# An antibody Fv against a proteasome assembly chaperone 4-like protein

The site posed a problem of mixed chemistry: its helices and loops set arginines, lysines and glutamates among nonpolar side chains, so a binder had to cover greasy surface while accommodating charge. The target was a proteasome assembly chaperone 4-like protein from Thoracicalcarea.

Target: MVEPAEPRLGTHSFNCRHQSSIVHCQVLRLADSFFLWLADSPSFQQLAVGMPRGPEAVSSLLLNQGVRGQSDQLASRLARRTGKQVFVSCNVNLEDAALRQALEARVVEELKECPDKF

Starting Fv: VH: QVQLVESGGGVVQPGRSLRLSCAASGFTFSSYTMHWVRQAPGKGLEWVAVIFYDTGSKYYTDSVKGRFTISRDNSKNTLYLQMNTLRAEDTAVYYCARLPQTGRLGLLLYFEVWGKGTTVTVSS VL: DIQMTQSPSSLSASVGDRVTITCRASQSIIDNLNWYQQKPGKAPKLLIYAASKLQSGVPSRFSGSGSGTDFTLTISSLQPEDFATYYCQQTMWLPFTFGGGTKVEIK

Backbone model:
Amino acid sequence: MVEPAEPRLGTHSFNCRHQSSIVHCQVLRLADSFFLWLADSPSFQQLAVGMPRGPEAVSSLLLNQGVRGQSDQLASRLARRTGKQVFVSCNVNLEDAALRQALEARVVEELKECPDKF
Amino acid sequence: QVQLVESGGGVVQPGRSLRLSCAASGFTFSSYTMHWVRQAPGKGLEWVAVIFYDTGSKYYTDSVKGRFTISRDNSKNTLYLQMNTLRAEDTAVYYCARLPQTGRLGLLLYFEVWGKGTTVTVSS
Amino acid sequence: DIQMTQSPSSLSASVGDRVTITCRASQSIIDNLNWYQQKPGKAPKLLIYAASKLQSGVPSRFSGSGSGTDFTLTISSLQPEDFATYYCQQTMWLPFTFGGGTKVEIK
Repeated sequence: MVEPAEPRLGTHSFNCRHQSSIVHCQVLRLADSFFLWLADSPSFQQLAVGMPRGPEAVSSLLLNQGVRGQSDQLASRLARRTGKQVFVSCNVNLEDAALRQALEARVVEELKECPDKF
Repeated sequence: QVQLVESGGGVVQPGRSLRLSCAASGFTFSSYTMHWVRQAPGKGLEWVAVIFYDTGSKYYTDSVKGRFTISRDNSKNTLYLQMNTLRAEDTAVYYCARLPQTGRLGLLLYFEVWGKGTTVTVSS
Repeated sequence: DIQMTQSPSSLSASVGDRVTITCRASQSIIDNLNWYQQKPGKAPKLLIYAASKLQSGVPSRFSGSGSGTDFTLTISSLQPEDFATYYCQQTMWLPFTFGGGTKVEIK
């Protein structure tokens, strides 16, 4: 029996705990890309895409309703790290460098622990 | 046996171009992400560029962006570095390097196999 | 970019000595750190990956420790073939940056 190729879609959830707060993290796995949603409440205020091309990844904000989520920066970093197109919706204020670095570390940890989910 | 062999180095004047080649053998070249790393005389190692095996995505260190182009020809098992507008600061031994093959996202990020290097000297 | 500060830049040691080299990252890199050995005129050789994992074929006198920002390479009993330059490298984010190197010389 010939098994089909890698599943087209999948979902995965995890959390980032920092001090007294929790950031909820959800991944939607796509064929050659993934979508990452990060929020402390049900919210969708920012969306960016990180796309590989030319001498460096290009990122674009596709939606920005004022949250300081730095979705474009994270999308670019993840696209560079993985070589994949990456969508990021970060709906948490990441101007605090300590929170930003904790969240980035947690995402990279999950990438390494559960690579098939991305 | 796995092997990487660089060539194309030489002595050139500032502002000129060189193309480096890295010939790969002993493994399925098209399945591996490839990098360039350089080392100036008497100095440390500096990462230069990457080309991903699956998407062909390319990234560069800041000092070479817009001047260098990494590329590959999988039918020839060869990695290239086109170096334009060379500067004295580009003087170095250039190594090609291979990552391990680690599944969908390539998460074992260390330079497992290195070439022997080719020397580029940029001087007036 | 993540800066890697390696110390000392050089050291002198005798065969049999315990040698410790440190590497500090400008931000957390978790365990995304490699150690390489390089002898004059040769390409670097991987010793340690993921901060503490020993590469196949590398003698057990080499060990790595640390996580976050502070990392250590230890050679428990220095051998004649260990006189070389050692580099740390972070792989958390591109560009993958190296430390400045530590030259281990015979005393």

All structures and effects on binding here were a model's predictions, and none was measured. Binder residues are marked VH or VL and numbered sequentially along each chain; unmarked residues belong to the target.

## The CDR3 loops and CDR-H2

The first variant changed VH Leu107 to Ile in CDR-H3, where the leucine lay against Lys112 and Pro115. In a word, the prediction was worse, and by a wide margin. No reliable pose emerged, leaving the cost of so small a change unexplained.

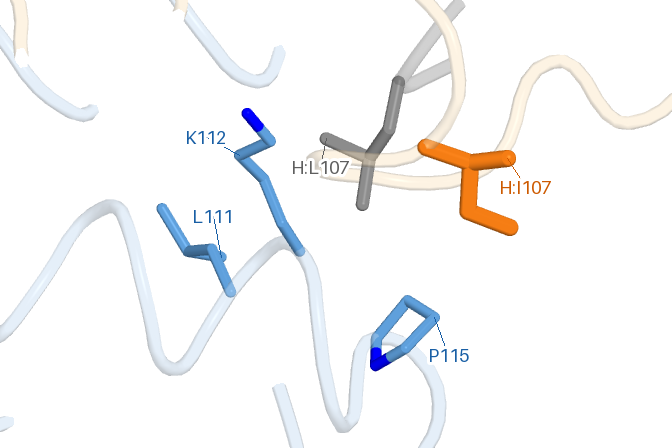
VH Leu107 to Ile near Leu111, Lys112 and Pro115, with the old side chain gray, the new one orange and target residues blue. The close-ups each come from a single predicted structure, whose polar contacts are dashed; the text follows the consensus of the predictions, so the two can differ.

VL Leu94 to Phe replaced a CDR-L3 side chain that rested on Arg80. This binder was predicted to stick far less well than the starting design. It could not be placed with confidence; perhaps the ring was too bulky there.

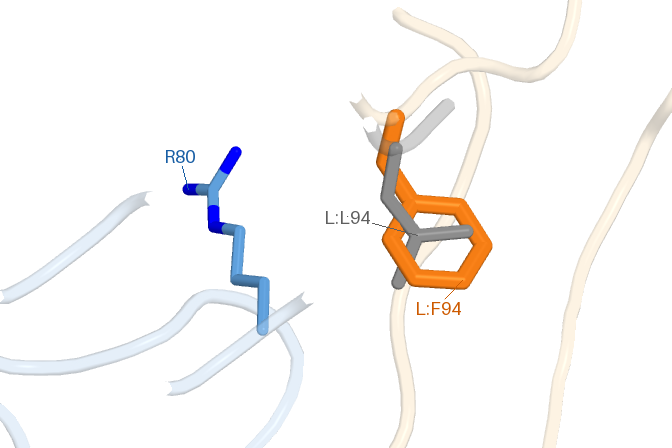
VL Leu94 to Phe beside Arg80.

VH Asp54 to Asn came with VH Gly106 to Ser. The CDR-H2 aspartate formed a salt bridge with Lys84, while the CDR-H3 glycine made no lasting contact. The modelled grip was looser than before. VH Asn54 only grazed Thr82, Gly83 and Lys84, and VH Ser106 stayed unengaged. Losing the charge pair was a plausible cause, though untested alone.

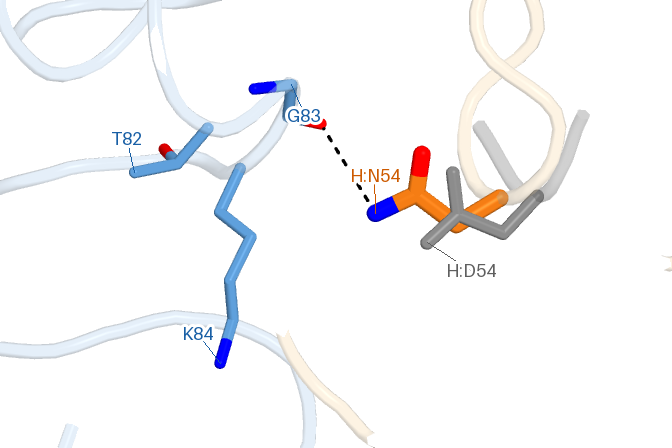
VH Asp54 to Asn near Thr82, Gly83 and Lys84.

VH Arg104 to Tyr altered a CDR-H3 residue that lay against Phe118 and the like-charged Arg29, hydrogen bonding to the backbone of Leu30, Ala31, Ser33 and Phe118. The substitution seemed to hurt predicted binding badly. No dependable pose remained, possibly because tyrosine could not reproduce arginine's spread of hydrogen-bond donors.

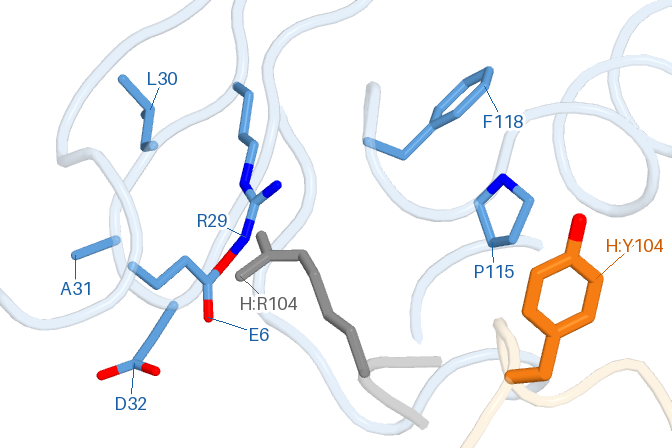
VH Arg104 to Tyr, laid onto the earlier pose, near Arg29, Leu30, Ala31 and Phe118.

VH Phe52 to Leu and VH Tyr59 to Ser removed aromatic rings from CDR-H2. The phenylalanine covered Thr82 and Gly83; the tyrosine met Glu56, Ala57 and Arg80 and hydrogen bonded to the Ala79 backbone. Together they greatly reduced predicted affinity. The complex was too uncertain to apportion blame.

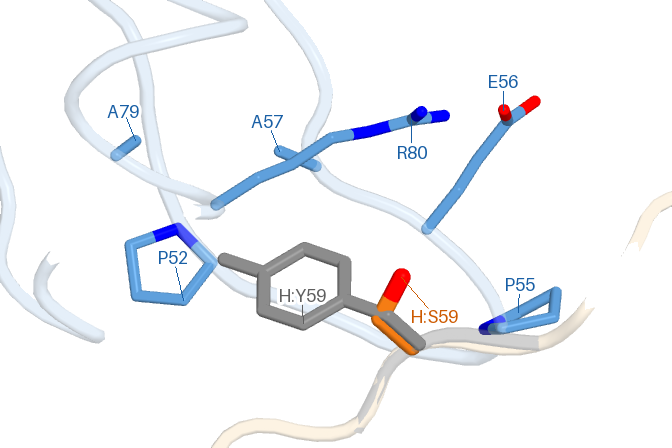
VH Tyr59 to Ser, laid onto the earlier pose, near Glu56, Ala57, Ala79 and Arg80.

VL Thr91 to Arg changed a CDR-L3 residue whose backbone hydrogen bonded to Arg81. The computed verdict, in short, was much worse. No credible pose was found, and a long cation may have been unwelcome near Arg81 and Lys112.

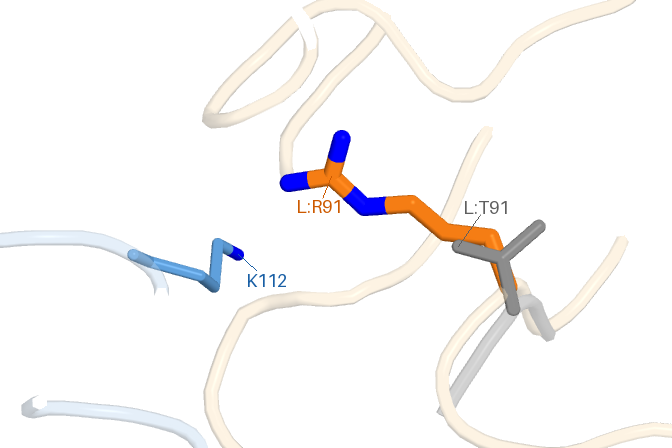
VL Thr91 to Arg, laid onto the earlier pose, near Lys112.

## The rim of the interface

VL Ser28 to Ile changed a CDR-L1 residue that just brushed Gln101. This binder was expected to stick better than the starting design, and became the best design so far. VL Ile28 made a backbone hydrogen bond to Gln101. Since its side chain could not supply that bond, it may have helped by settling the loop against the helix.

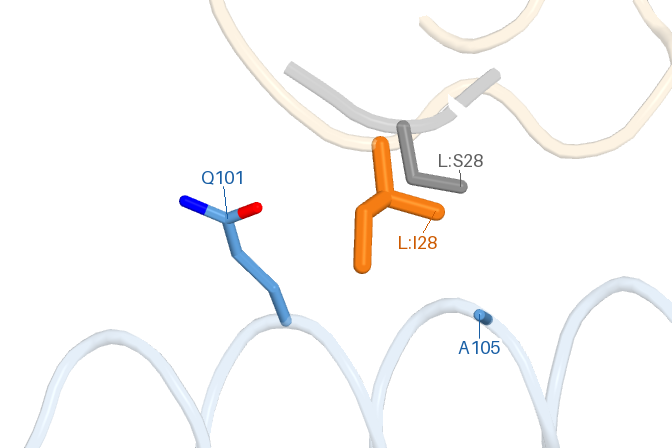
VL Ser28 to Ile near Gln101 and Ala105.

Next came VH Lys58 to Ile in CDR-H2, where the lysine skimmed Gly54, Pro55 and Glu56. The predicted grip was tighter, and the substitution was carried forward. The isoleucine only grazed Gly54 and Ala57, so contacts did not explain the gain. Shedding a positive charge near a basic site may have helped.

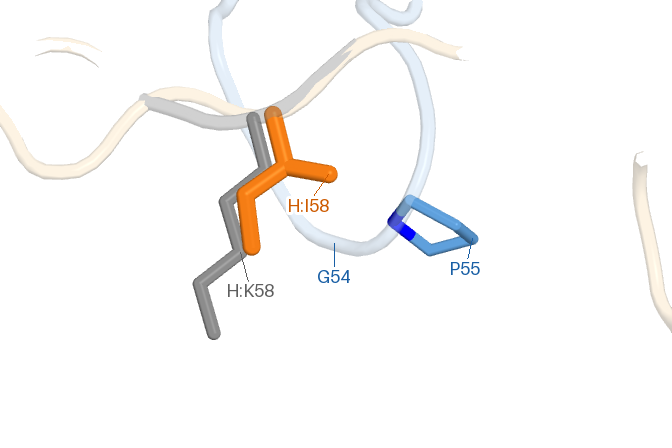
VH Lys58 to Ile near Gly54 and Pro55.

## Around Arg80, Arg81 and the flanking contacts

VH Leu109 to Phe was paired with VL Met92 to Phe. The CDR-H3 leucine leaned on Arg81; the CDR-L3 methionine touched Val108 and hydrogen bonded to Arg81 through its backbone. The pair appeared to hurt modelled binding severely. Both rings kept those contacts and VL Phe92 added Ala105, but VL Ile28 lost its bond to Gln101 and VL Ile30 left Val108. The ring at VL 92 may have crowded CDR-L1 away.

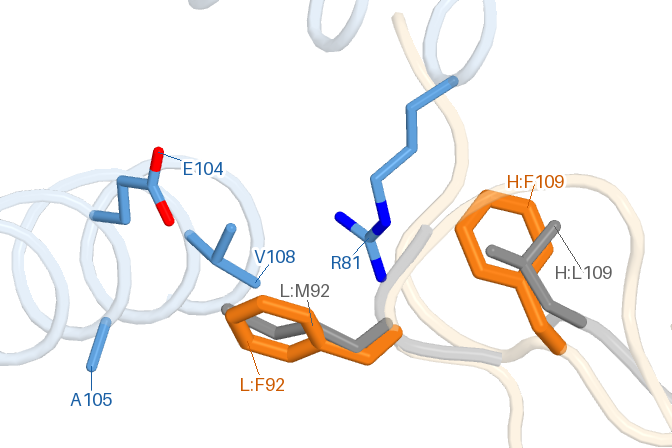
VL Met92 to Phe and VH Leu109 to Phe near Arg81, Glu104, Ala105 and Val108.

VH Arg104 to Phe removed an arginine that now lay against Arg29 and bonded to the Phe118 backbone. For the complex, this was a strongly affinity-reducing change in the model. The phenylalanine found no stable partner, and CDR-H2 lost contacts with Thr82, Gly83 and Lys84. As with tyrosine, a ring seemed a poor substitute for arginine's reach and hydrogen bonding.

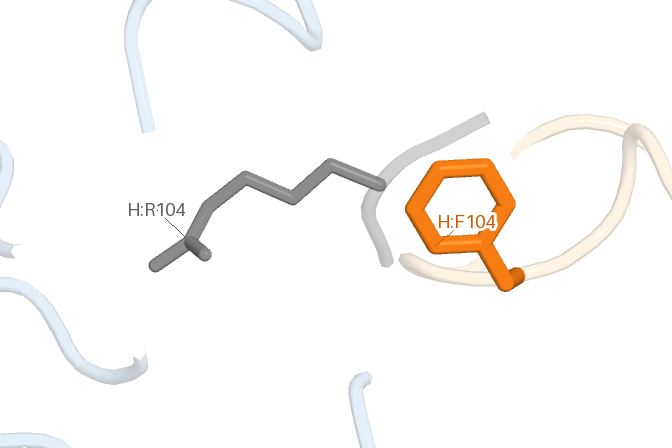
VH Arg104 to Phe, with the old binder laid onto the new pose and no target residue close enough to draw.

VH Tyr59 to Leu came with VL Asp31 to Glu. The tyrosine touched Ala57 and Arg80 and bonded to the Ala79 backbone, while the CDR-L1 aspartate paired with Lys112. Summed up, the prediction was far worse. VH Leu59 met Pro52 and Arg80, but VL Glu31 held no steady contact, and the VH Asp54 bridge to Lys84 also vanished. Keeping the charge at VL 31 had not preserved its bridge, perhaps because length mattered.

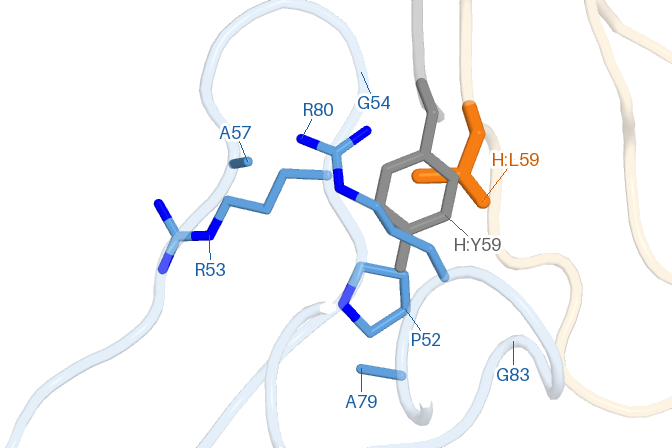
VH Tyr59 to Leu near Pro52, Ala57, Ala79 and Arg80.

VH Leu109 to Phe returned, now with VL Leu94 to Asp; the leucines rested on Arg81 and Arg80, respectively. This binder was predicted to stick better than the best design so far, and both substitutions were kept. VH Phe109 stayed on Arg81, and VL Asp94 added a salt bridge while still touching Arg80. CDR-H2 gave up its Lys84 bridge and its bonds to Gly83 and Ala79, gaining one to the Pro52 backbone. The new charge pair was a likely contributor, although neither substitution was isolated.

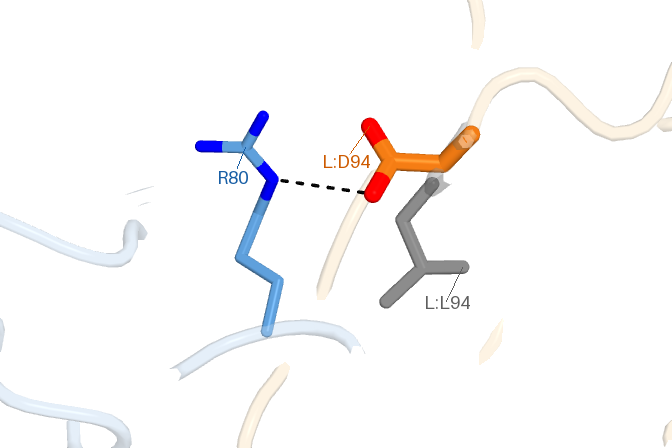
VL Leu94 to Asp beside Arg80.

VH Phe52 to Leu was combined with VH Phe109 to Asp. The former ring now only brushed Arg80, and the latter lay on Arg81. The computed grip was far looser, and no trustworthy pose emerged. Either lost ring could have been responsible, but offering Arg81 an acid did not rescue the pair.

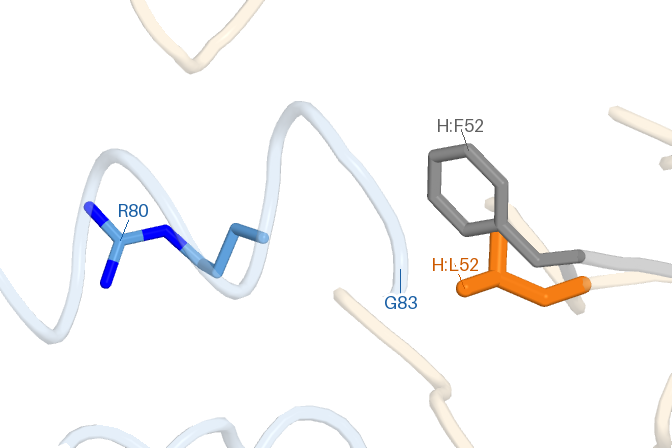
VH Phe52 to Leu, laid onto the earlier pose, near Arg80 and Gly83.

## CDR-H2 beside Ala57 and Arg80

VH Tyr59 to Glu, made alone, replaced a ring resting on Ala57 and Arg80. It seemed to hurt predicted binding. The glutamate scarcely reached Arg80 and formed no salt bridge, while VH Leu105 lost Lys84 and VL Trp93 lost Leu78. New hydrogen bonds elsewhere, to Pro52 and Glu104, apparently did not repay the lost packing.

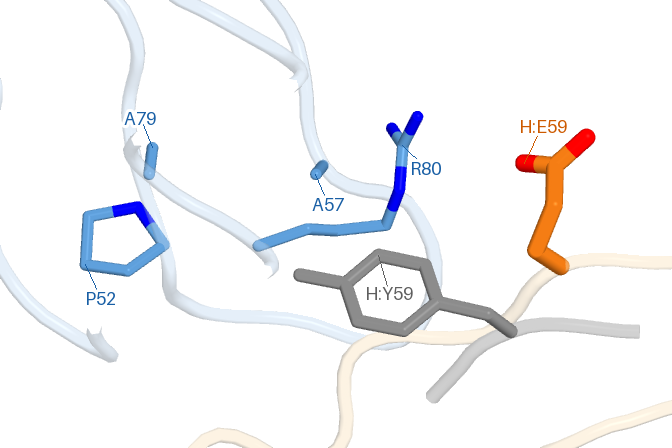
VH Tyr59 to Glu near Pro52, Ala57, Ala79 and Arg80.

VH Tyr59 to Thr came with VH Leu107 to Val. The tyrosine touched Ala57 and Arg80, and the leucine by now only grazed Arg81. The pair was roughly affinity-neutral in the model and was not kept. VH Thr59 retained Arg80 and VH Val107 met Leu111 and Lys112, though VH Leu105 left Pro115. Gains may have offset losses. In this setting, VH 59 did not require a ring, and VH 107 tolerated the kind of branching that isoleucine also has.

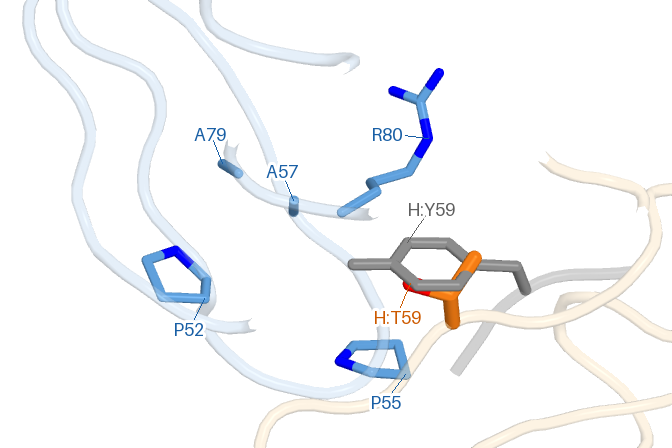
VH Tyr59 to Thr near Pro52, Ala57, Ala79 and Arg80.

VH Tyr59 to Leu was paired with VL Asp31 to Ile, changing the residues that met Ala57 and Arg80 and bridged to Lys112. The prediction, briefly put, was much worse, with no convincing pose. Isoleucine could not form the salt bridge, but both VL 31 variants also carried VH Leu59, so the causes remained entangled.

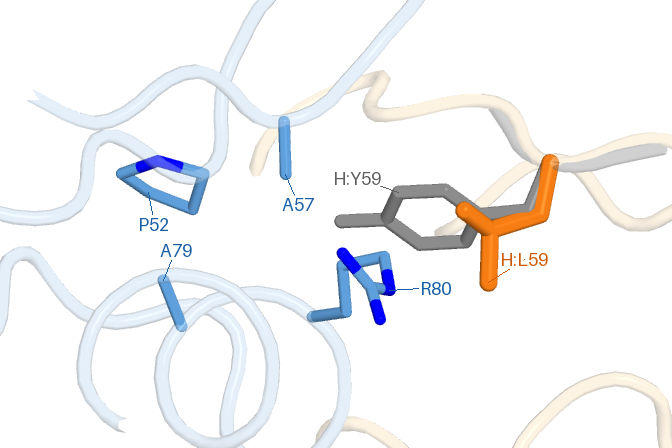
VH Tyr59 to Leu, laid onto the earlier pose, near Pro52, Ala57, Ala79 and Arg80.

## What this target wants from a binder

The best design carried VL Ser28 to Ile, VH Lys58 to Ile, VH Leu109 to Phe and VL Leu94 to Asp. It was predicted to bind far better than the start, with a confidently modelled interface.

Final Fv: VH: QVQLVESGGGVVQPGRSLRLSCAASGFTFSSYTMHWVRQAPGKGLEWVAVIFYDTGSIYYTDSVKGRFTISRDNSKNTLYLQMNTLRAEDTAVYYCARLPQTGRLGLLFYFEVWGKGTTVTVSS VL: DIQMTQSPSSLSASVGDRVTITCRASQIIIDNLNWYQQKPGKAPKLLIYAASKLQSGVPSRFSGSGSGTDFTLTISSLQPEDFATYYCQQTMWDPFTFGGGTKVEIK

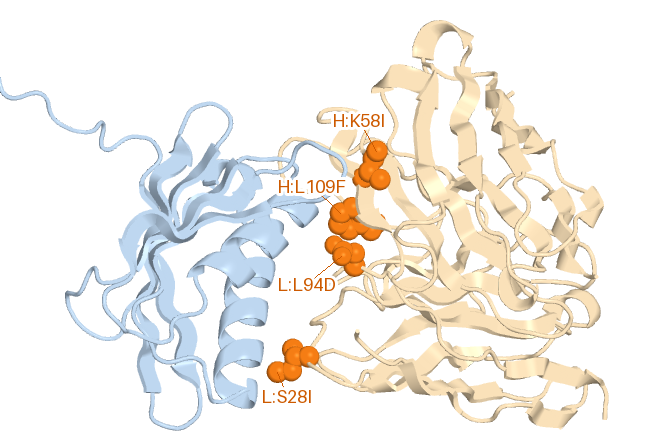
The final complex, with the target pale blue, the binder pale orange and side chains that differ from the start as orange spheres.

The predictions favored a nonpolar core. VL Trp93 spanned Arg77, Leu78, Arg81, Glu104 and Val108, while VH Leu105 met Thr82, Lys84, Leu111, Pro115 and Phe118; neither was varied. VL Ile30 and VL Met92 covered Ala105 and Val108. At the rim, isoleucine was preferred at VL 28 and VH 58, which finally rested on Ala105 and Pro55.

Around that core, the favored design placed short acids at VL 94 for Arg80 and VL 31 for Lys112. Arg81 took backbone hydrogen bonds from VL 91 and VL 92, with leucine or phenylalanine at VH 109 alongside. Tyrosine at VH 59 was never bettered, and arginine beat both aromatics at VH 104 despite nearby Arg29.

The predictions argued against phenylalanine at VL 94, arginine at VL 91, isoleucine at VH 107 and glutamate at VH 59. On the weaker evidence of paired substitutions, they also discouraged phenylalanine at VL 92, leucine at VH 52 or VH 59, aspartate at VH 109 and replacing VL Asp31. An acid near an arginine was not enough: the favored one kept its packing and also formed the salt bridge.